Side-chain substitutions in a nanobody against a HIT domain-containing protein

A site built largely from loops poses a mixed chemical problem: hydrophobic side chains lie beside charged groups and exposed backbone, and a binder must cover the former without stranding the latter away from water. The target here, a HIT domain-containing protein from the Terrabacteria group, presents such a surface to a nanobody. All structures and outcomes below come from computational prediction, and none from an assay.

Target sequence: MDNCIFCKIISGDIPSSVLYEDEAFKVIMDISPAAKGHAIIIPKKHFANLFELEDDFANKLLIVAKKVAKAMKKELECDGINLLQNNGEAAGQSVFHIHFHLIPRYHDDKVKITWTPGQYKDGEAKELADKIARHIS

Starting nanobody: QVQLQESGGGLVQAGGSLRLSCAASGFTYDPLLMGWYRQAPGKEREFVAWISNEGYIMYADSVKGRFTISRDNAKNTVYLQMNSLKPEDTAVYYCARYELYRYELSDYWGQGTQVTVSS

Co-folded model of the target and the binder:
């Protein structure tokens, strides 16, 4: 798509630092990284988010993420890795071509991926789980 | 009205140097990327170099080590210093500017400037 930066990166119109590529995915270095080594896994077909992602791509995604994450850990000797994918503006999605972040983490790093834990009332978690489960098809 | 104006092209002997300039005017926001593409007769337009708003730089393999991209934010101008020029560098050079606005990419192009490298 002409208005999508990741589509232009996939086509080669906008070049990138590629660390892995196959028939379904291109993995590039983020140019505004959360940490040095921050990579992005991008499907070669345009899907806006997880809800639009076709099963064929979904089935292959985690295998690619695993391969790349293992290589990152070996080279960077990081203490951890986040696999992160955002859906919608409220969740922090800034490009509406689905992409998966692999972010290397180090003890005492400056990366902020946190939340304040909330609480449930008695029975509330089970009731909500049942309500959500009814929509799983 | 937004405009990209290239200058600095011309005829040069192999091994020589040229410096291209791209002056941007009428733009309100910072670019995501600015850079250079080129098109030789009978060939597809190809990437040469770009620089991000944060200063991250990338070059095509064919020009790496010979060309240097830079920018002057005060003049809203991007430069391409071209050294050790080869006949294969002969092309029309286009300035390109990419903006990401409300999650959508827009691209802007100059009219091009001719670079001719003779043997």

Residues are numbered sequentially along each chain, not by an antibody scheme. At the start, the nanobody's CDR3 meets target N3, C4 and the helical I5 and K8, as well as I14, E89, S94 and F96. CDR1 rests on target I5 and I14, CDR2 on P15 to S17 and I31, and the framework on D13 and P15. Each round compares a variant with the incumbent, the best design so far. Substitutions are always in the binder.

(1) M58R replaces a CDR2 methionine that lies against target P15, S16 and S17. Predicted affinity is far lower, and the starting design remains the incumbent. The arginine cannot be placed reliably; its charged group is probably ill suited to the spot beside the target's proline.

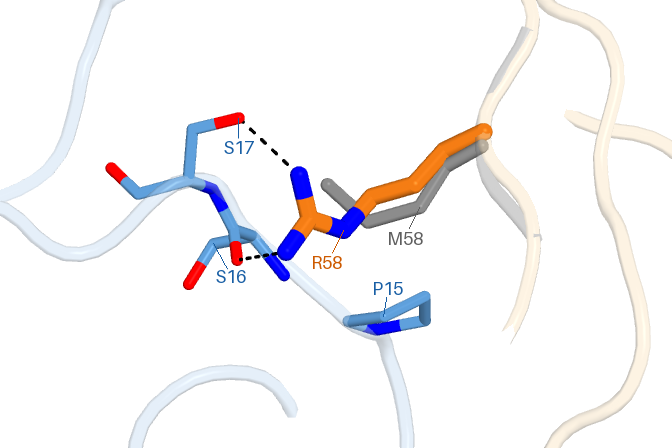
M58R near target P15, S16 and S17, with the old side chain in gray, the new one in orange and target residues in blue. Throughout, dashed lines are the polar contacts of just the one model drawn; the discussion ignores those that don't recur across predictions.

(2) Y56H changes a CDR2 tyrosine resting on target I31. Predicted binding is about the same, so tyrosine stays. Histidine hydrogen-bonds to the backbone of I31, while binder L33 loses its contact with target I14, and the gain may simply offset the lost packing.

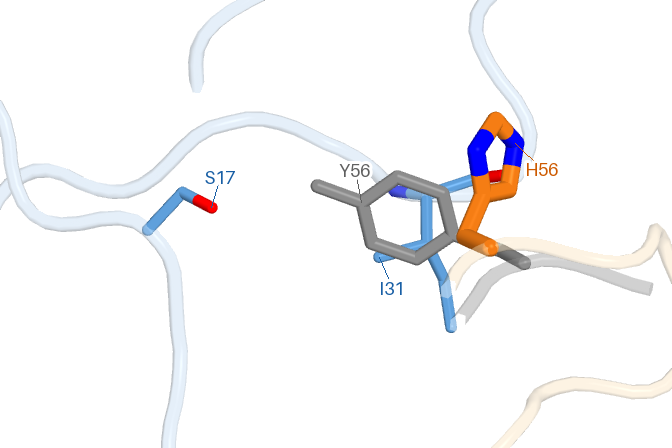
Y56H with target S17 and I31.

(3) Y98V and Y103Q together replace two CDR3 tyrosines. Y98 contacts target K8 and I14, while Y103 lies against target E89, S94 and F96 and hydrogen-bonds to E89. The variant is predicted to bind far worse and is set aside. Neither new residue has a dependable modelled position. Loss of aromatic surface is a plausible cause, but this round cannot apportion it between the substitutions.

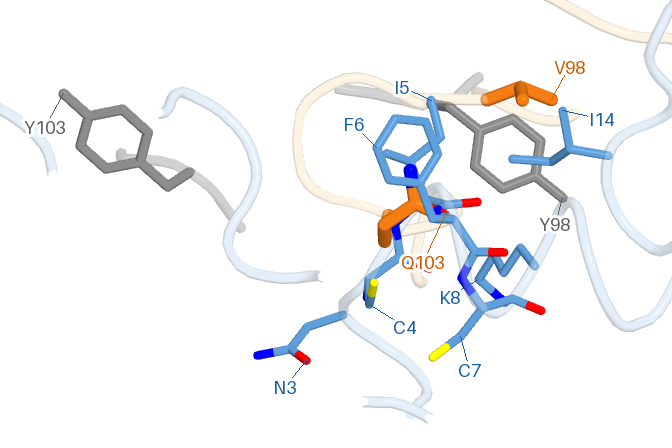
Y98V and Y103Q laid onto the earlier design's pose, with target N3 to K8 and I14.

(4) L105N alters a CDR3 leucine that nestles among target N3, C4, I5 and K8 and shares a backbone hydrogen bond with N3. The substitution is predicted to weaken binding and is dropped. Where asparagine would sit is uncertain. It is branched like leucine but smaller and polar, which suggests that nonpolar bulk matters here.

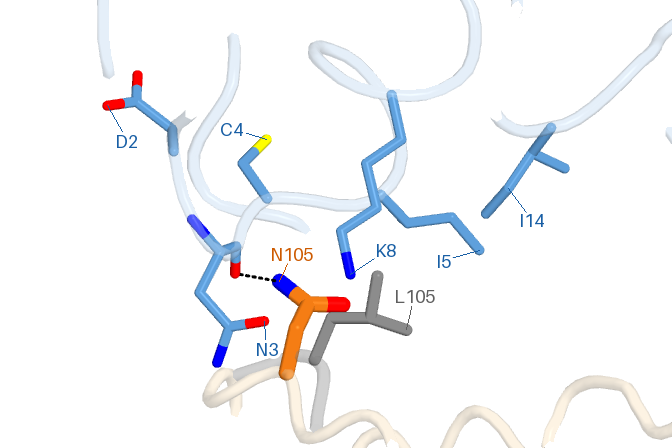
L105N among target N3, C4, I5 and K8.

(5) L100M changes a CDR3 leucine that has no persistent contact with the target. Predicted affinity is higher, and this variant becomes the incumbent. Methionine grazes target I5, S94 and V95, while binder M58 loses contact with target S17. The longer, flexible chain may reach surface that leucine cannot, although such light contacts explain the gain only in part.

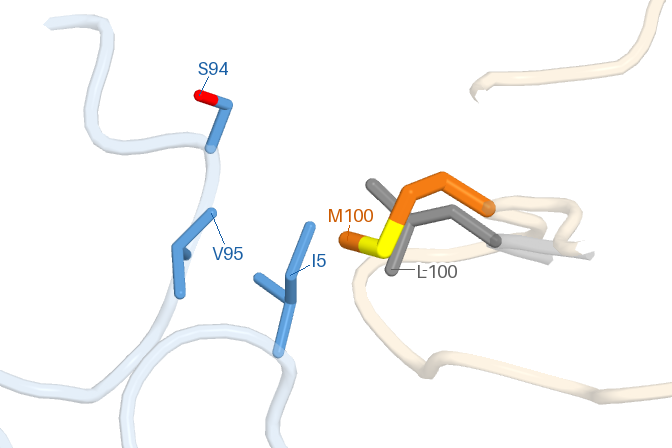
L100M with target I5, S94 and V95.

(6) Y98F removes the hydroxyl from the ring that contacts target K8 and I14. Predicted affinity is essentially unchanged, and Y98 is retained. Phenylalanine keeps the I14 contact but not the one with K8, implying that the ring against I14 matters more than the hydroxyl.

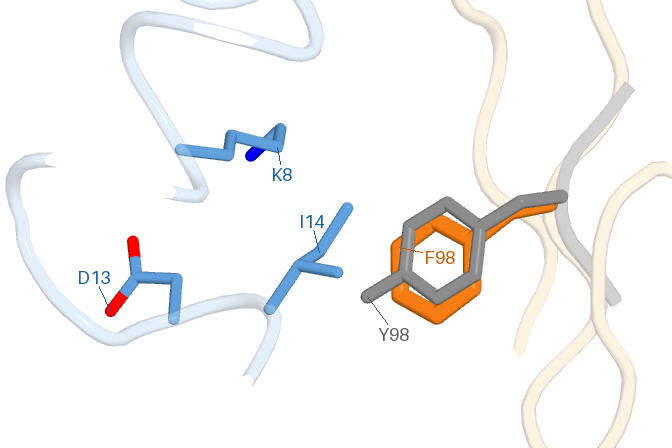
Y98F beside target K8, D13 and I14.

(7) Y103G deletes the side chain lying against target E89, S94 and F96. The variant is predicted to bind better and takes over as incumbent, carrying M100 with it. Glycine makes a backbone-to-backbone hydrogen bond with S94. Removing the ring probably lets the two main chains approach, an arrangement apparently worth more than the aromatic packing.

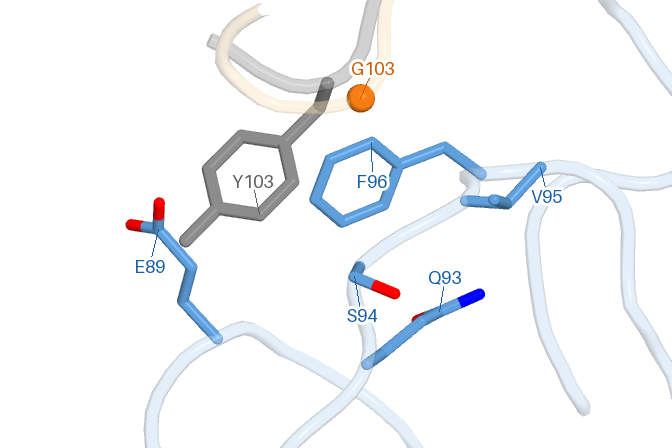
Y103G with target E89, S94, V95 and F96.

(8) Y98R puts arginine in place of the tyrosine that meets target K8 and I14. This is predicted to destabilize the complex severely, and the incumbent stands. No trustworthy placement emerges for the arginine. It likely suffers both from losing the ring against I14 and from bringing a positive charge near K8.

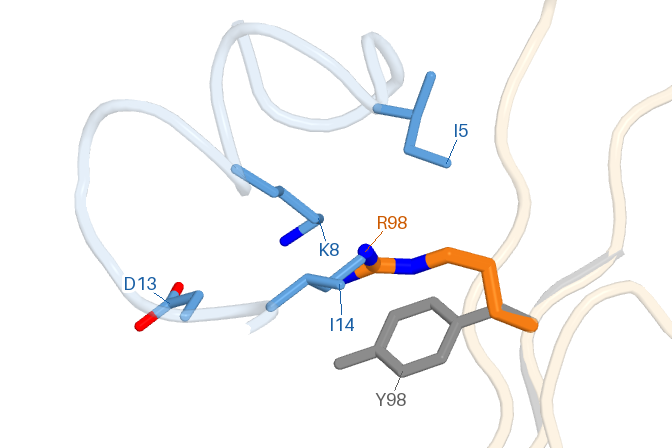
Y98R laid onto the earlier design's pose, with target I5, K8, D13 and I14.

(9) L105I exchanges the leucine against target N3, C4, I5 and K8 for its isomer. Predicted affinity is lower, so leucine is kept. Isoleucine preserves the same partners and the backbone hydrogen bond, and binder E104 even gains packing and a hydrogen bond with target N3. The contacts therefore do not explain the loss; branching nearer the backbone may fit less comfortably.

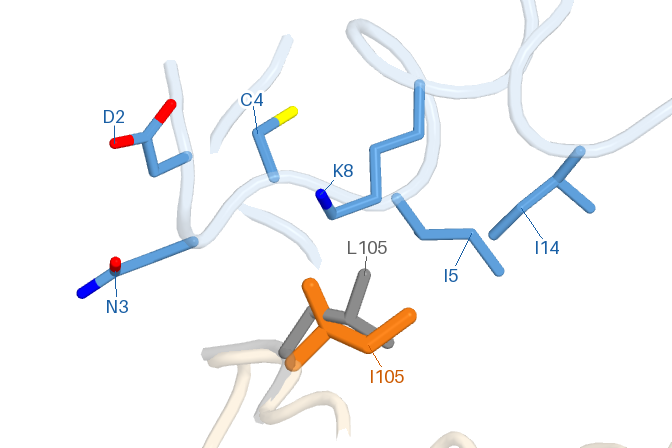
L105I among target N3, C4, I5 and K8.

(10) R102N shortens a CDR3 arginine that only brushes target E89, S94 and F96. The variant is predicted to bind about as well and is not adopted. Asparagine makes no lasting contact, so the arginine's light touch probably contributes little, despite the nearby glutamate.

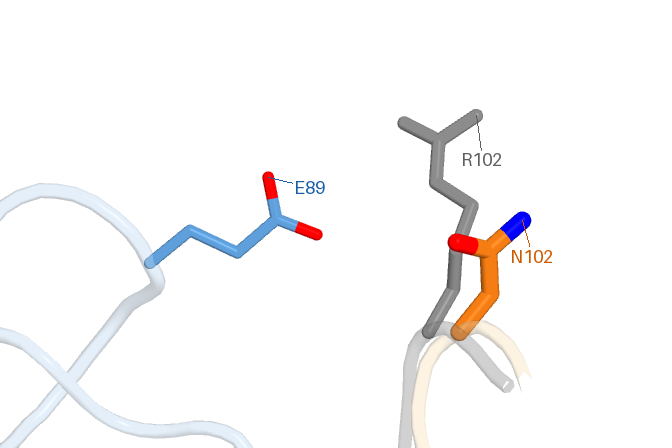
R102N with target E89.

(11) L33F enlarges a CDR1 leucine that, in the incumbent, just reaches target I14 and I31. Predicted affinity holds level, and L33 stays. Phenylalanine settles on I14 and binder W50 gains packing against target P15. However, W50 loses its hydrogen bond to the P15 backbone, and binder L32 and L105 lose contact with target I5 and C4, respectively. The added bulk seems to redistribute contacts without net benefit.

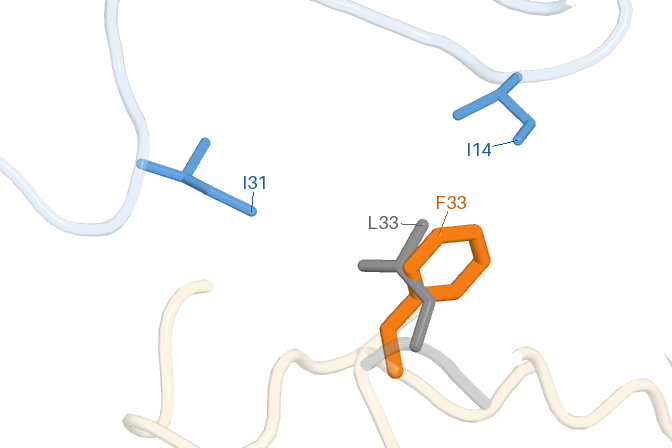
L33F beside target I14 and I31.

(12) R102N and L105V jointly replace the arginine skimming target E89, S94 and F96 and the leucine against target N3, C4, I5 and K8. The pair is predicted to weaken binding greatly and is discarded. N102 again has no stable contact, while V105 keeps the backbone bond to N3 but packs only against I5. Binder M100 also shifts from target I5 to V95. Since R102N alone is neutral, the shortened side chain at 105 is the likely cause.

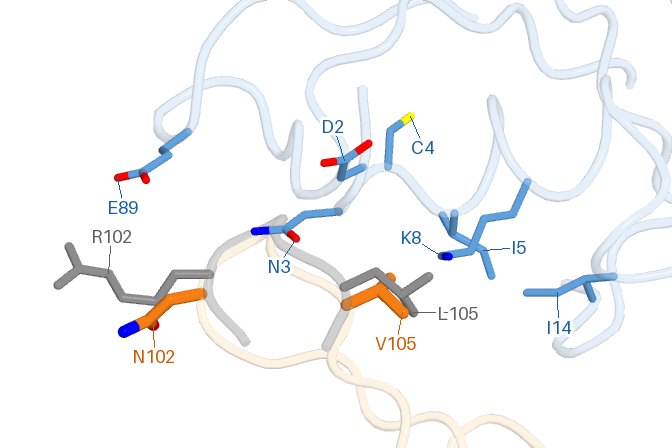
R102N and L105V with target N3, C4, I5, K8 and E89.

(13) L33V trims the leucine that lightly touches target I14 and I31. The variant is predicted to bind worse, leaving the incumbent in place. Valine has no sustained contact with the target. Binder W50 trades its hydrogen bond to the target P15 backbone for packing, and binder E54 loses its hydrogen bond to target S32. The W50 exchange also occurs with the neutral L33F, so valine's short reach or the lost S32 bond is the likelier explanation.

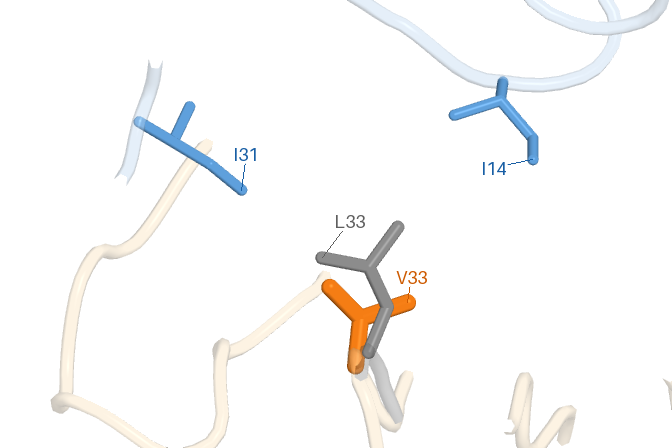
L33V beside target I14 and I31.

(14) G103S adds a small side chain to the glycine whose backbone bonds to that of target S94. There is no appreciable change in predicted affinity, and glycine remains. Serine also hydrogen-bonds to the S94 backbone and contacts target F96, while binder W50 gains packing on target P15. Either small residue appears to allow a close approach to this loop.

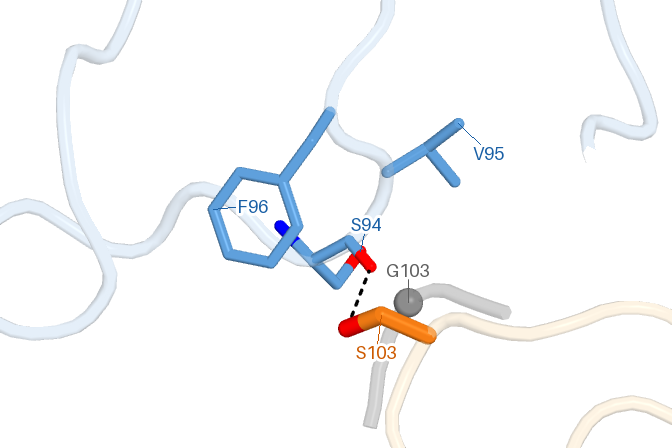
G103S with target S94, V95 and F96.

(15) L105A cuts the leucine among target N3, C4, I5 and K8 back to a methyl group. Predicted affinity is far lower, and the substitution is rejected. The alanine's position cannot be assigned with confidence. Taken with the other variants at 105, this suggests that the site depends on leucine's length and shape as well as its hydrophobicity.

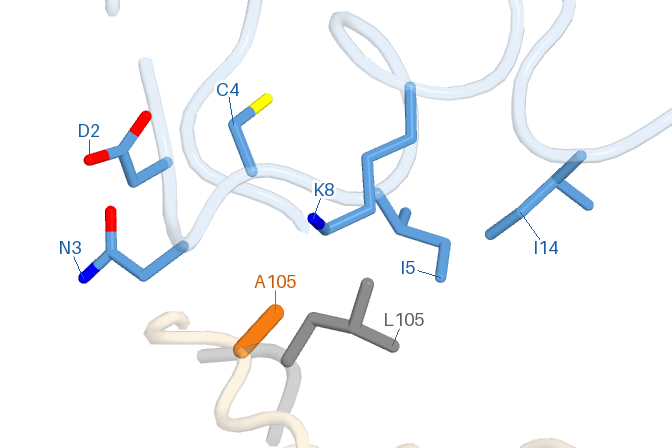
L105A among target N3, C4, I5 and K8.

(16) S52A and E54N alter CDR2, where serine grazes target I31 and glutamate hydrogen-bonds to target S32. Together they are predicted to stabilize the complex, and the variant becomes the incumbent. A52 still only brushes I31, whereas N54 keeps the S32 bond and adds one to the I31 backbone. Binder L33 also packs more firmly on target I14. The amide, which can donate hydrogen bonds as a carboxylate cannot, offers a plausible reason, but neither substitution is tested alone.

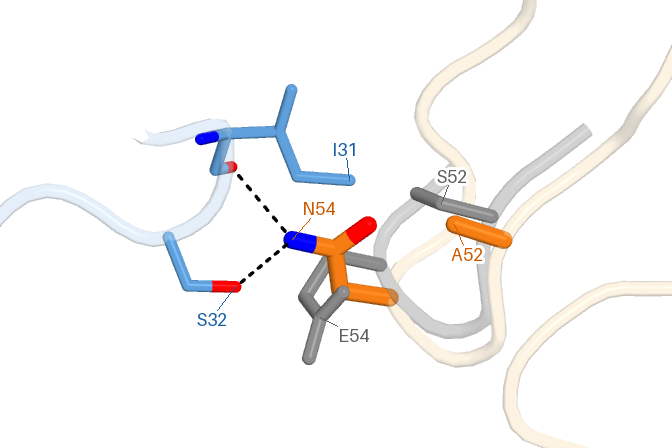
S52A and E54N with target I31 and S32.

The best design of the series is that of round 16, which carries S52A, E54N, L100M and Y103G. It is predicted to bind far better than the start, and its interface is modelled with confidence.

Final nanobody: QVQLQESGGGLVQAGGSLRLSCAASGFTYDPLLMGWYRQAPGKEREFVAWIANNGYIMYADSVKGRFTISRDNAKNTVYLQMNSLKPEDTAVYYCARYEMYRGELSDYWGQGTQVTVSS

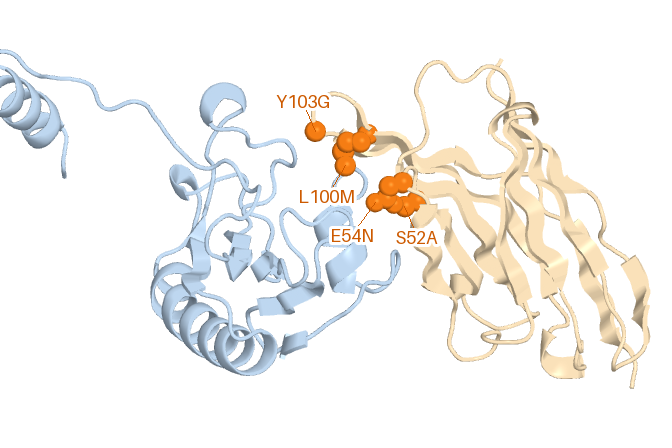
The whole final complex, with the target in pale blue, the binder in pale orange and the side chains that differ from the start as orange spheres.

Against this target, the predictions favor a nonpolar core of well-fitted binder side chains: leucine at 105 against target N3, C4, I5 and K8, tyrosine or phenylalanine at 98 against I14, and methionine at 58 against P15 and S16. Position 33, also beside target I14, accepts leucine or phenylalanine. Binder L32, Y37, F47 and W50 add further contacts but are never varied, so their preferences are unknown.

Around that core, the predictions favor methionine at 100 near target I5, glycine or serine at 103 to approach the S94 backbone, and alanine at 52 paired with asparagine at 54 beside I31 and S32. Position 56 tolerates histidine and position 102 asparagine. The changes to avoid, by the same predictions, are arginine at 58 or 98, valine at 33, the pairing of Y98V with Y103Q, and a shorter, polar or beta-branched residue at 105.